# Nanobody substitutions against a Planctomycetota RNA-binding protein

The target is an RNA-binding protein from unclassified Planctomycetota, possibly just one domain of it.

Target sequence: MVADGMPRSISTLRDAVASFMEISGLSRQSLQDQVSRVWCELVGEDTAKNTRVSRTIRRGVLRVEVNSPTLLAELDGFRKADILHGLQERIKRKHIEGIRFKLGTGF

Starting nanobody: EVQLVESGGGLVQAGGSLRLSCAASGFTIENSYPTWYRQAPGKEREWVAAILSGGTTNYADSVKGRFTISRDNSKNTVYLQMNSLKPEDTAVYYCNVRKLRRGKPGEDYWGQGTQVTVSS

The predicted pose of the binder on its target:
Amino acid sequence: MVADGMPRSISTLRDAVASFMEISGLSRQSLQDQVSRVWCELVGEDTAKNTRVSRTIRRGVLRVEVNSPTLLAELDGFRKADILHGLQERIKRKHIEGIRFKLGTGF
Amino acid sequence: EVQLVESGGGLVQAGGSLRLSCAASGFTIENSYPTWYRQAPGKEREWVAAILSGGTTNYADSVKGRFTISRDNSKNTVYLQMNSLKPEDTAVYYCNVRKLRRGKPGEDYWGQGTQVTVSS
């Protein structure tokens, strides 16, 4: 039912657009884009350039590759808790309970 | 001001050993994450050895088993023991330290480098 006071015809169109986006898979792409954007906001653009965030979140764990050993140590050993809380505050569509860092190559 | 000064490079025959030193001033090595990098002519700089949180060491595959990173907090110095050297190890070796900052990304500091040349 319409929950926010909009006229019924406008509410029905909004519902149809939402359903179309789910059927077409745009919601999955939008989540990946949201995670990438929020990651960059939380860690900063320079740090984001040296990381690769996984396309998927498996069992509540976001996986992140880091291309510098010292940056990995900083993120994993110093900033992880604050970053996790920031992800949880800003991304409500998906359960996130942890971040796993590993050393990556090739970027 | 933070300064890192590398020393111990030189010319050595293949199969030989060298010990590089990186003396730090302007901060305490114990509370940082030191890394050795190297850069060969015409190649990009690459990390080879690092000391991470908890004192755990990490090595690039190309040097595992031959190189050992360590530090001496009383001398505020980081070392790279390089054994079984190969001509492929020829490069300028750089000491890097990442200094953590509260509420901000950390900051990298670099030494000027020391040349290591391994002849066949």

All structures and binding outcomes here are computational predictions, not measurements.

## Step 1: R101L

R101L, in the nanobody's CDR3, leaves predicted binding about the same. Arginine and leucine both only graze target F78, which suggests that the charge here contributes little. The starting design remains the reference, the best design so far, on which each step is built and judged.

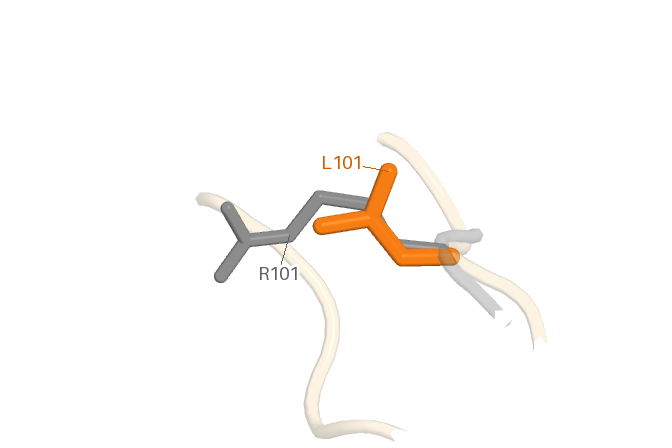
R101L, with no target residue near enough to draw; close-ups show old side chains in gray, new ones in orange and target residues in blue. The close-ups each come from a single predicted structure, whose polar contacts are dashed; only those that persist from model to model count as bonds in the text.

## Step 2: G106S

G106S, also in CDR3, brings a large predicted loss. The glycine backbone hydrogen-bonds to target E74, whereas the serine variant cannot be placed reliably on the target. Serine has the same backbone groups, so the loop may need glycine's small size or conformational freedom to present them.

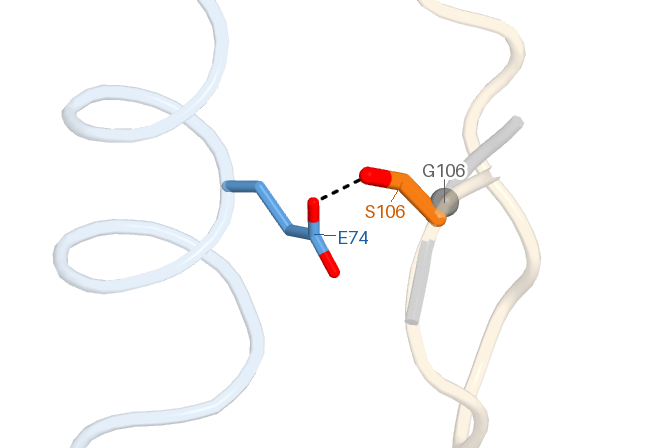
G106S beside target E74.

## Step 3: L52T and R98W

With L52T in CDR2 and R98W in CDR3, the nanobody is expected to be a much weaker binder. In the reference, L52 rests on target P69, while R98 lies against target T70 and L71 and forms a salt bridge with E74. The variant has no dependable binding mode. Tryptophan cannot supply the salt bridge and threonine offers less nonpolar surface, so either could be responsible.

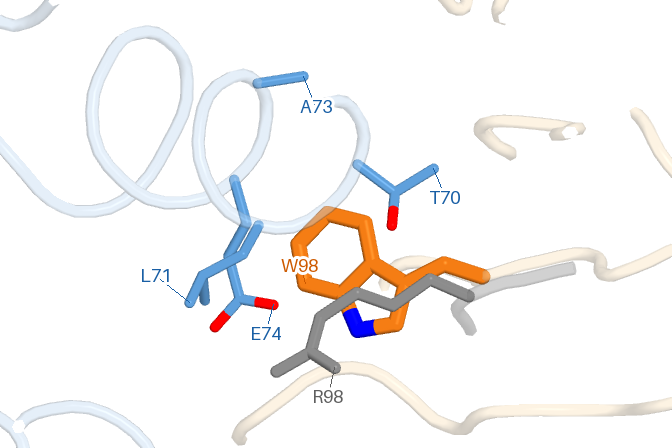
R98W overlaid on the reference pose, with target T70, L71, A73 and E74.

## Step 4: A50V, R98H and L100K

Combining A50V in CDR2 with R98H and L100K in CDR3 gives a large predicted loss. No convincing complex emerges. Valine adds bulk where A50 meets target P69, histidine probably gives up the salt bridge to target E74, and lysine adds charge where L100 leans on target E74 and F78. Their effects cannot be separated.

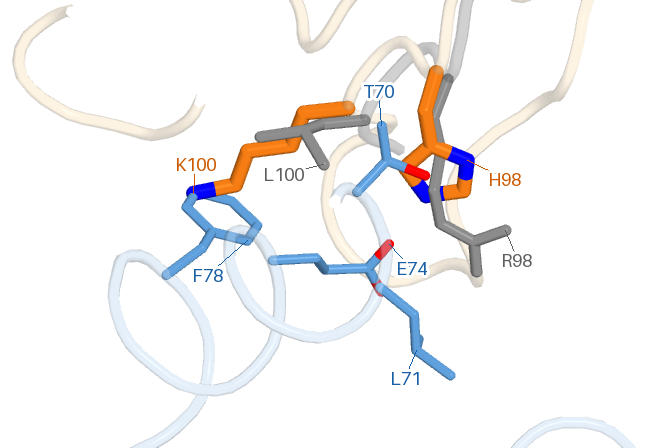
R98H and L100K on the reference pose, near target T70, L71, E74 and F78.

## Step 5: T35I, L52Y and L100V

Predicted binding drops sharply with T35I in CDR1, L52Y and L100V. Binder T35 originally skims target T70, L52 meets P69, and L100 meets E74 and F78. Larger residues at 35 and 52 might crowd the target helix while valine falls short, but the variant's placement is too uncertain to tell.

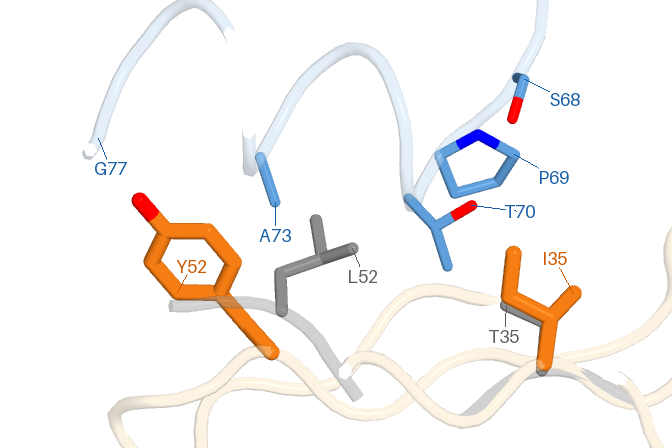
L52Y and T35I superimposed on the reference pose, with target residues including P69, T70 and A73.

## Step 6: Y33K and P105N

Y33K in CDR1 plus P105N in CDR3 is expected to make a far weaker binder. The tyrosine covers target T70 and A73, and the proline brushes target V43, T47, E74 and R79. The variant finds no reliable position, perhaps because lysine puts a charge on an uncharged patch or because asparagine loosens the loop.

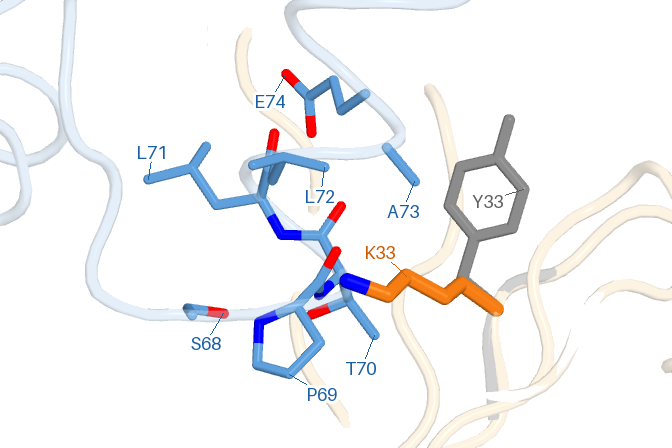
Y33K on the reference pose, alongside target S68 through E74.

## Step 7: L52I

L52I produces a large predicted gain. Leucine meets only target P69, whereas isoleucine also reaches T70 and A73. Elsewhere, binder N58 settles against target P69, and binder R98 loses its contact with T70.

The two side chains are isomers of similar hydrophobicity, so shape is the likely explanation: branching nearer the backbone seems to suit this end of the target helix. This design becomes the reference.

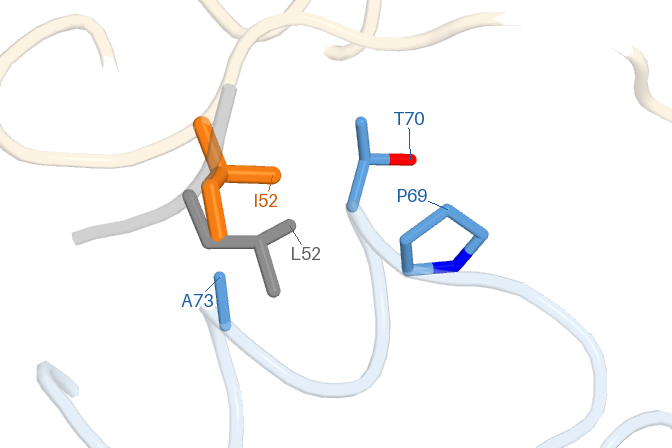
L52I with target P69, T70 and A73.

## Step 8: Y33Q and I51L

Adding Y33Q and the CDR2 substitution I51L results in a predicted loss. Glutamine keeps tyrosine's contact with target T70 but drops A73, and L51 lacks the faint contact that I51 has with T70. Thinner coverage of the helix may contribute, though so may altered packing within the nanobody.

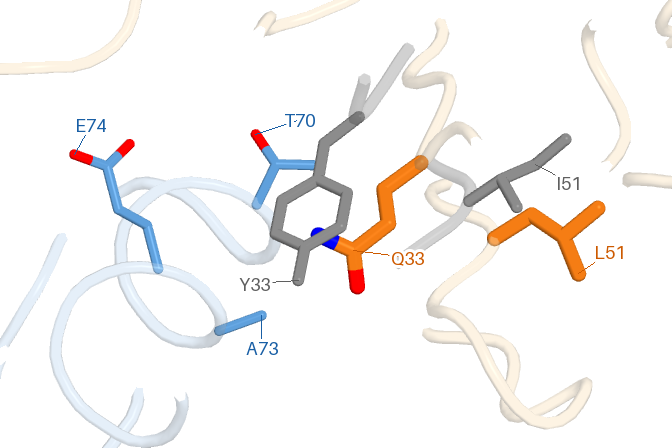
Y33Q and I51L near target T70, A73 and E74.

## Step 9: R101F and P105E

The CDR3 pair R101F and P105E is expected to bind much more weakly. Both original residues touch the target only lightly, R101 at F78 and P105 around V43, T47, E74 and R79, and the variant yields no trustworthy complex. Glutamate might be repelled by target E74, although the phenylalanine cannot be cleared of blame.

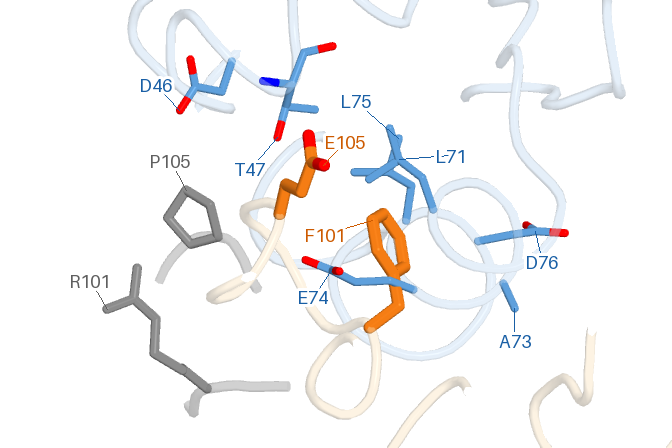
P105E and R101F overlaid on the reference pose, with target residues including D46, T47, E74 and D76.

## Step 10: Y33L and D108S

Y33L together with D108S in CDR3 is expected to give a stronger binder. Leucine retains target T70 but loses A73, and binder position 108 has no lasting target contact before or after, so the local contacts do not explain the gain.

The additions appear elsewhere in CDR3: the K104 backbone hydrogen-bonds to target R79, and P105 nestles against target V43. The loop may be seated better, through either substitution or both. Both join L52I in the reference.

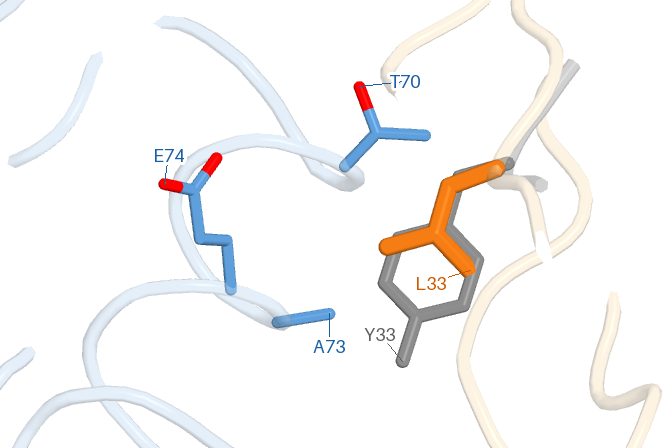
Y33L next to target T70, A73 and E74.

## Step 11: S53Y, R101P and G103L

A large predicted loss follows S53Y in CDR2 with R101P and G103L in CDR3. The old residues make only glancing contacts: S53 with target A73, R101 with F78 and R79, and G103 with R79 and D82.

The nanobody now docks differently. Y53 lies against target A81, D82 and H85 and hydrogen-bonds to H85, P101 grazes target E89, and L103 has no persistent partner. These new contacts apparently do not make up for leaving the earlier arrangement.

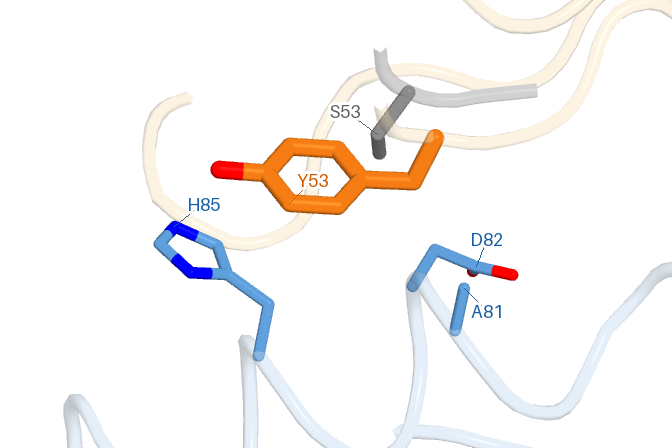
S53Y with target A81, D82 and H85, the old binder overlaid on the new pose.

## Step 12: R98H

On its own, R98H is expected to yield a weaker binder. Histidine still touches target E74 and hydrogen-bonds to it, but the salt bridge and the contacts with target T70 and L71 disappear. So does the backbone bond from binder K104 to target R79. This isolated substitution suggests that arginine's reach and charge matter, and that a shorter, mostly neutral residue only partly replaces them.

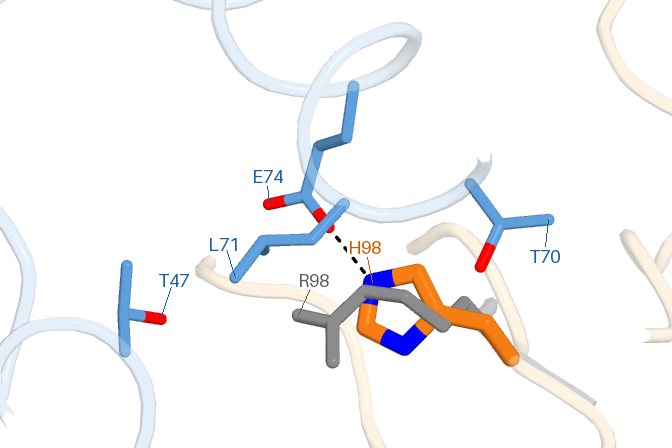
R98H among target T47, T70, L71 and E74.

## Step 13: G55K, L100P and G103K

G55K in CDR2, combined with L100P and G103K, brings a predicted gain. The substituted positions keep their roles: 55 has no stable target contact, 100 rests on target E74 and F78, and 103 skims target R79 and D82. What is new is a hydrogen bond from the binder's R102 backbone to target R79.

Proline may hold CDR3 in a helpful shape, and lysine may benefit from being near target D82, but neither is tested alone. All three substitutions pass into the reference.

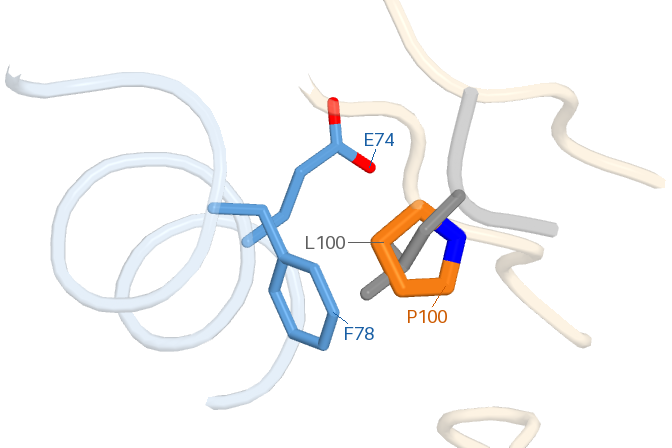
L100P with target E74 and F78.

## Step 14: L33I and R102W

L33I with R102W in CDR3 is expected to weaken binding greatly. In the current reference, L33 spans target T70, A73 and E74, while R102 lies on target F78 and bonds through its backbone to R79. The variant has no well-defined placement. Isoleucine's branching may fit poorly at 33, or the bulky tryptophan may displace the loop.

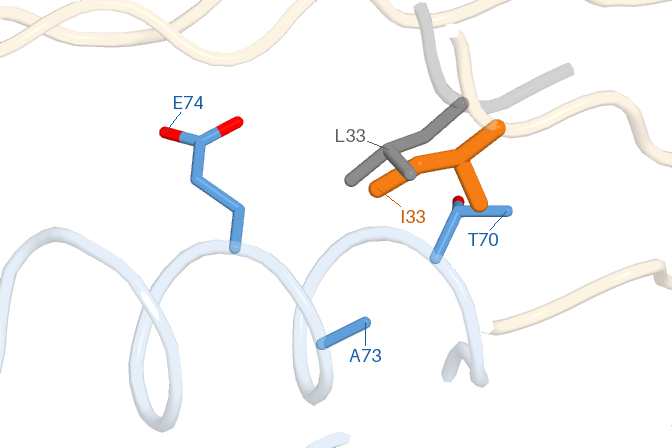
L33I beside target T70, A73 and E74.

## Step 15: N58V

N58V, in CDR2, is predicted to be essentially neutral. Valine sits against target P69 as asparagine does, and binder R98 adds close packing with target E74. The amide at 58 therefore seems dispensable, but the reference keeps N58.

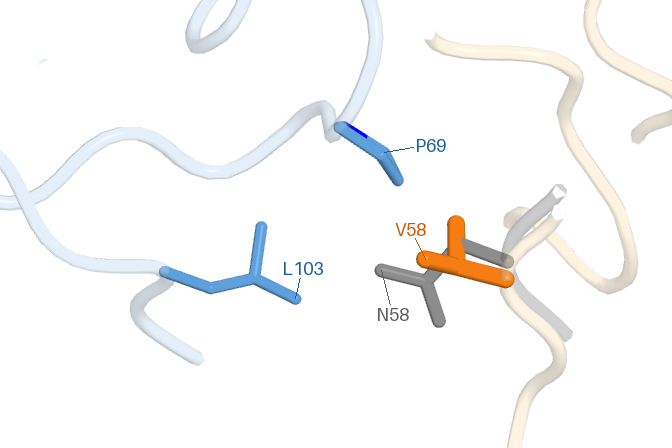
N58V near target P69 and L103.

## Step 16: L33N and G106D

Pairing L33N with G106D leads to a large predicted loss. No reliable complex is found. Asparagine puts a polar group where leucine covers target T70, A73 and E74. Aspartate replaces the glycine whose backbone bonds to E74 and brings a like charge near it. Step 2 suggests that losing the glycine could be enough.

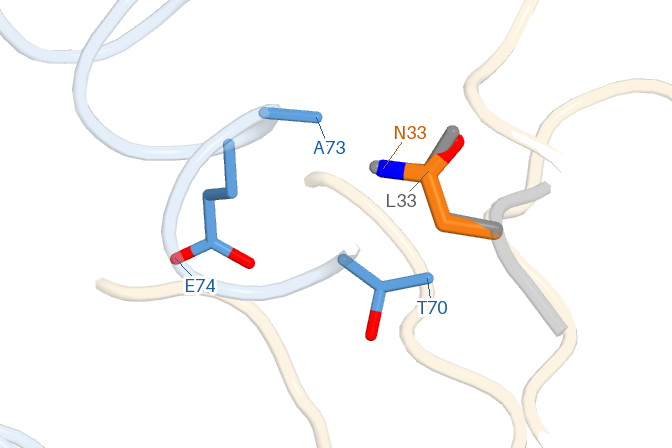
L33N laid over the reference pose, with target T70, A73 and E74.

## Step 17: K103N and K104Q

With K103N and K104Q in CDR3, expected binding is about unchanged. Where K103 only brushes target R79 and D82, N103 contacts D82 more fully and makes a backbone-to-backbone hydrogen bond with target F78. However, binder positions 102 and 104 lose their backbone bonds to target R79. The trade appears to even out, and the reference keeps both lysines.

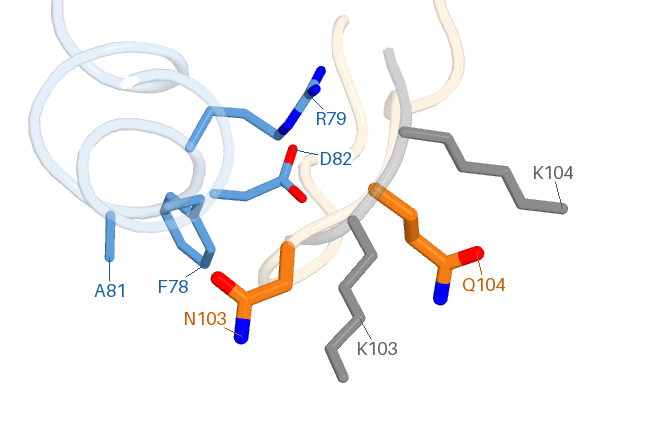
K103N and K104Q with target F78, R79, A81 and D82.

## Step 18: I52V, N58M and R98Y

The variant carrying I52V, N58M and R98Y is expected to be a far weaker binder. Its position on the target is unresolved. Valine trims the side chain that meets target P69 and T70, methionine lengthens another beside P69, and tyrosine cannot form the salt bridge with target E74. Given step 12, the missing arginine is a plausible contributor.

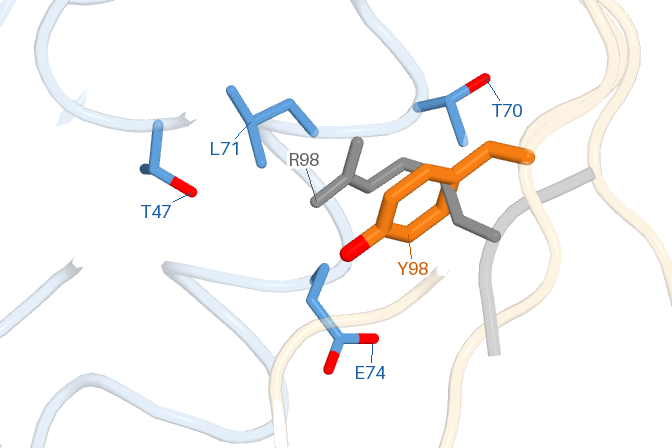
R98Y with target T47, T70, L71 and E74.

## Step 19: A50S and R98Y

A50S with R98Y gives a large predicted loss. Again the complex cannot be modelled with confidence. Serine adds a hydroxyl where alanine meets the nonpolar ring of target P69, and tyrosine removes the charge paired with target E74. Both could hurt, and neither is kept.

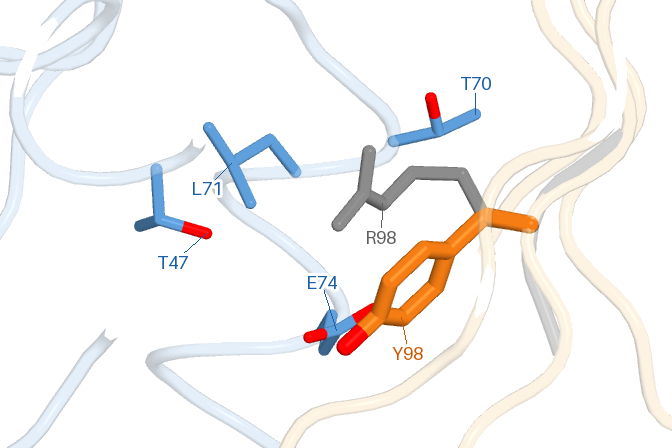
R98Y superimposed on the reference pose, near target T47, T70, L71 and E74.

## The final design: Y33L, L52I, G55K, L100P, G103K and D108S

The best design is the reference from step 13, which also carries the substitutions from steps 7 and 10. It is expected to be a much stronger binder than the starting nanobody, and its interface is modelled with confidence.

Final sequence: EVQLVESGGGLVQAGGSLRLSCAASGFTIENSLPTWYRQAPGKEREWVAAIISGKTTNYADSVKGRFTISRDNSKNTVYLQMNSLKPEDTAVYYCNVRKPRRKKPGESYWGQGTQVTVSS

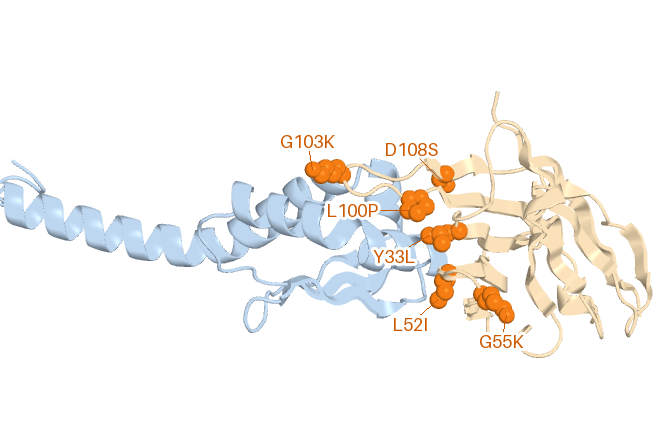
The final complex, with the target in pale blue, the binder in pale orange and side chains that differ from the start as orange spheres.

## What this target wants from a binder

The predictions favor a close, largely nonpolar fit around target P69, T70 and A73. Binder W47, A50, I52 and N58 surround P69, with W47 also reaching target L103. Isoleucine at 52 is the clearest single improvement, while 58 accepts asparagine or valine. Leucine at 33 covers the helix, although it was never tested alone. Binder T35 and Y37 add hydrogen bonds to target T70 and S68, respectively.

At target E74, the predictions favor arginine at binder position 98 for the salt bridge and glycine at 106 for the backbone hydrogen bond. Every variant that replaces either is a predicted loss, including the single substitutions R98H and G106S.

Around target F78 and R79, they favor a CDR3 that lays P100 and R102 against the aromatic ring and offers the backbone of 102 and 104 to R79. Loop shape may count for more than charge here, since R101L and the K103N/K104Q pair change little.

Beyond preserving R98 and G106, the predictions suggest avoiding polar or charged residues at 33, replacements for P105, and new aromatics at 52, 53, 101 or 102. These cautions are less certain, because each comes from substitutions made in combination.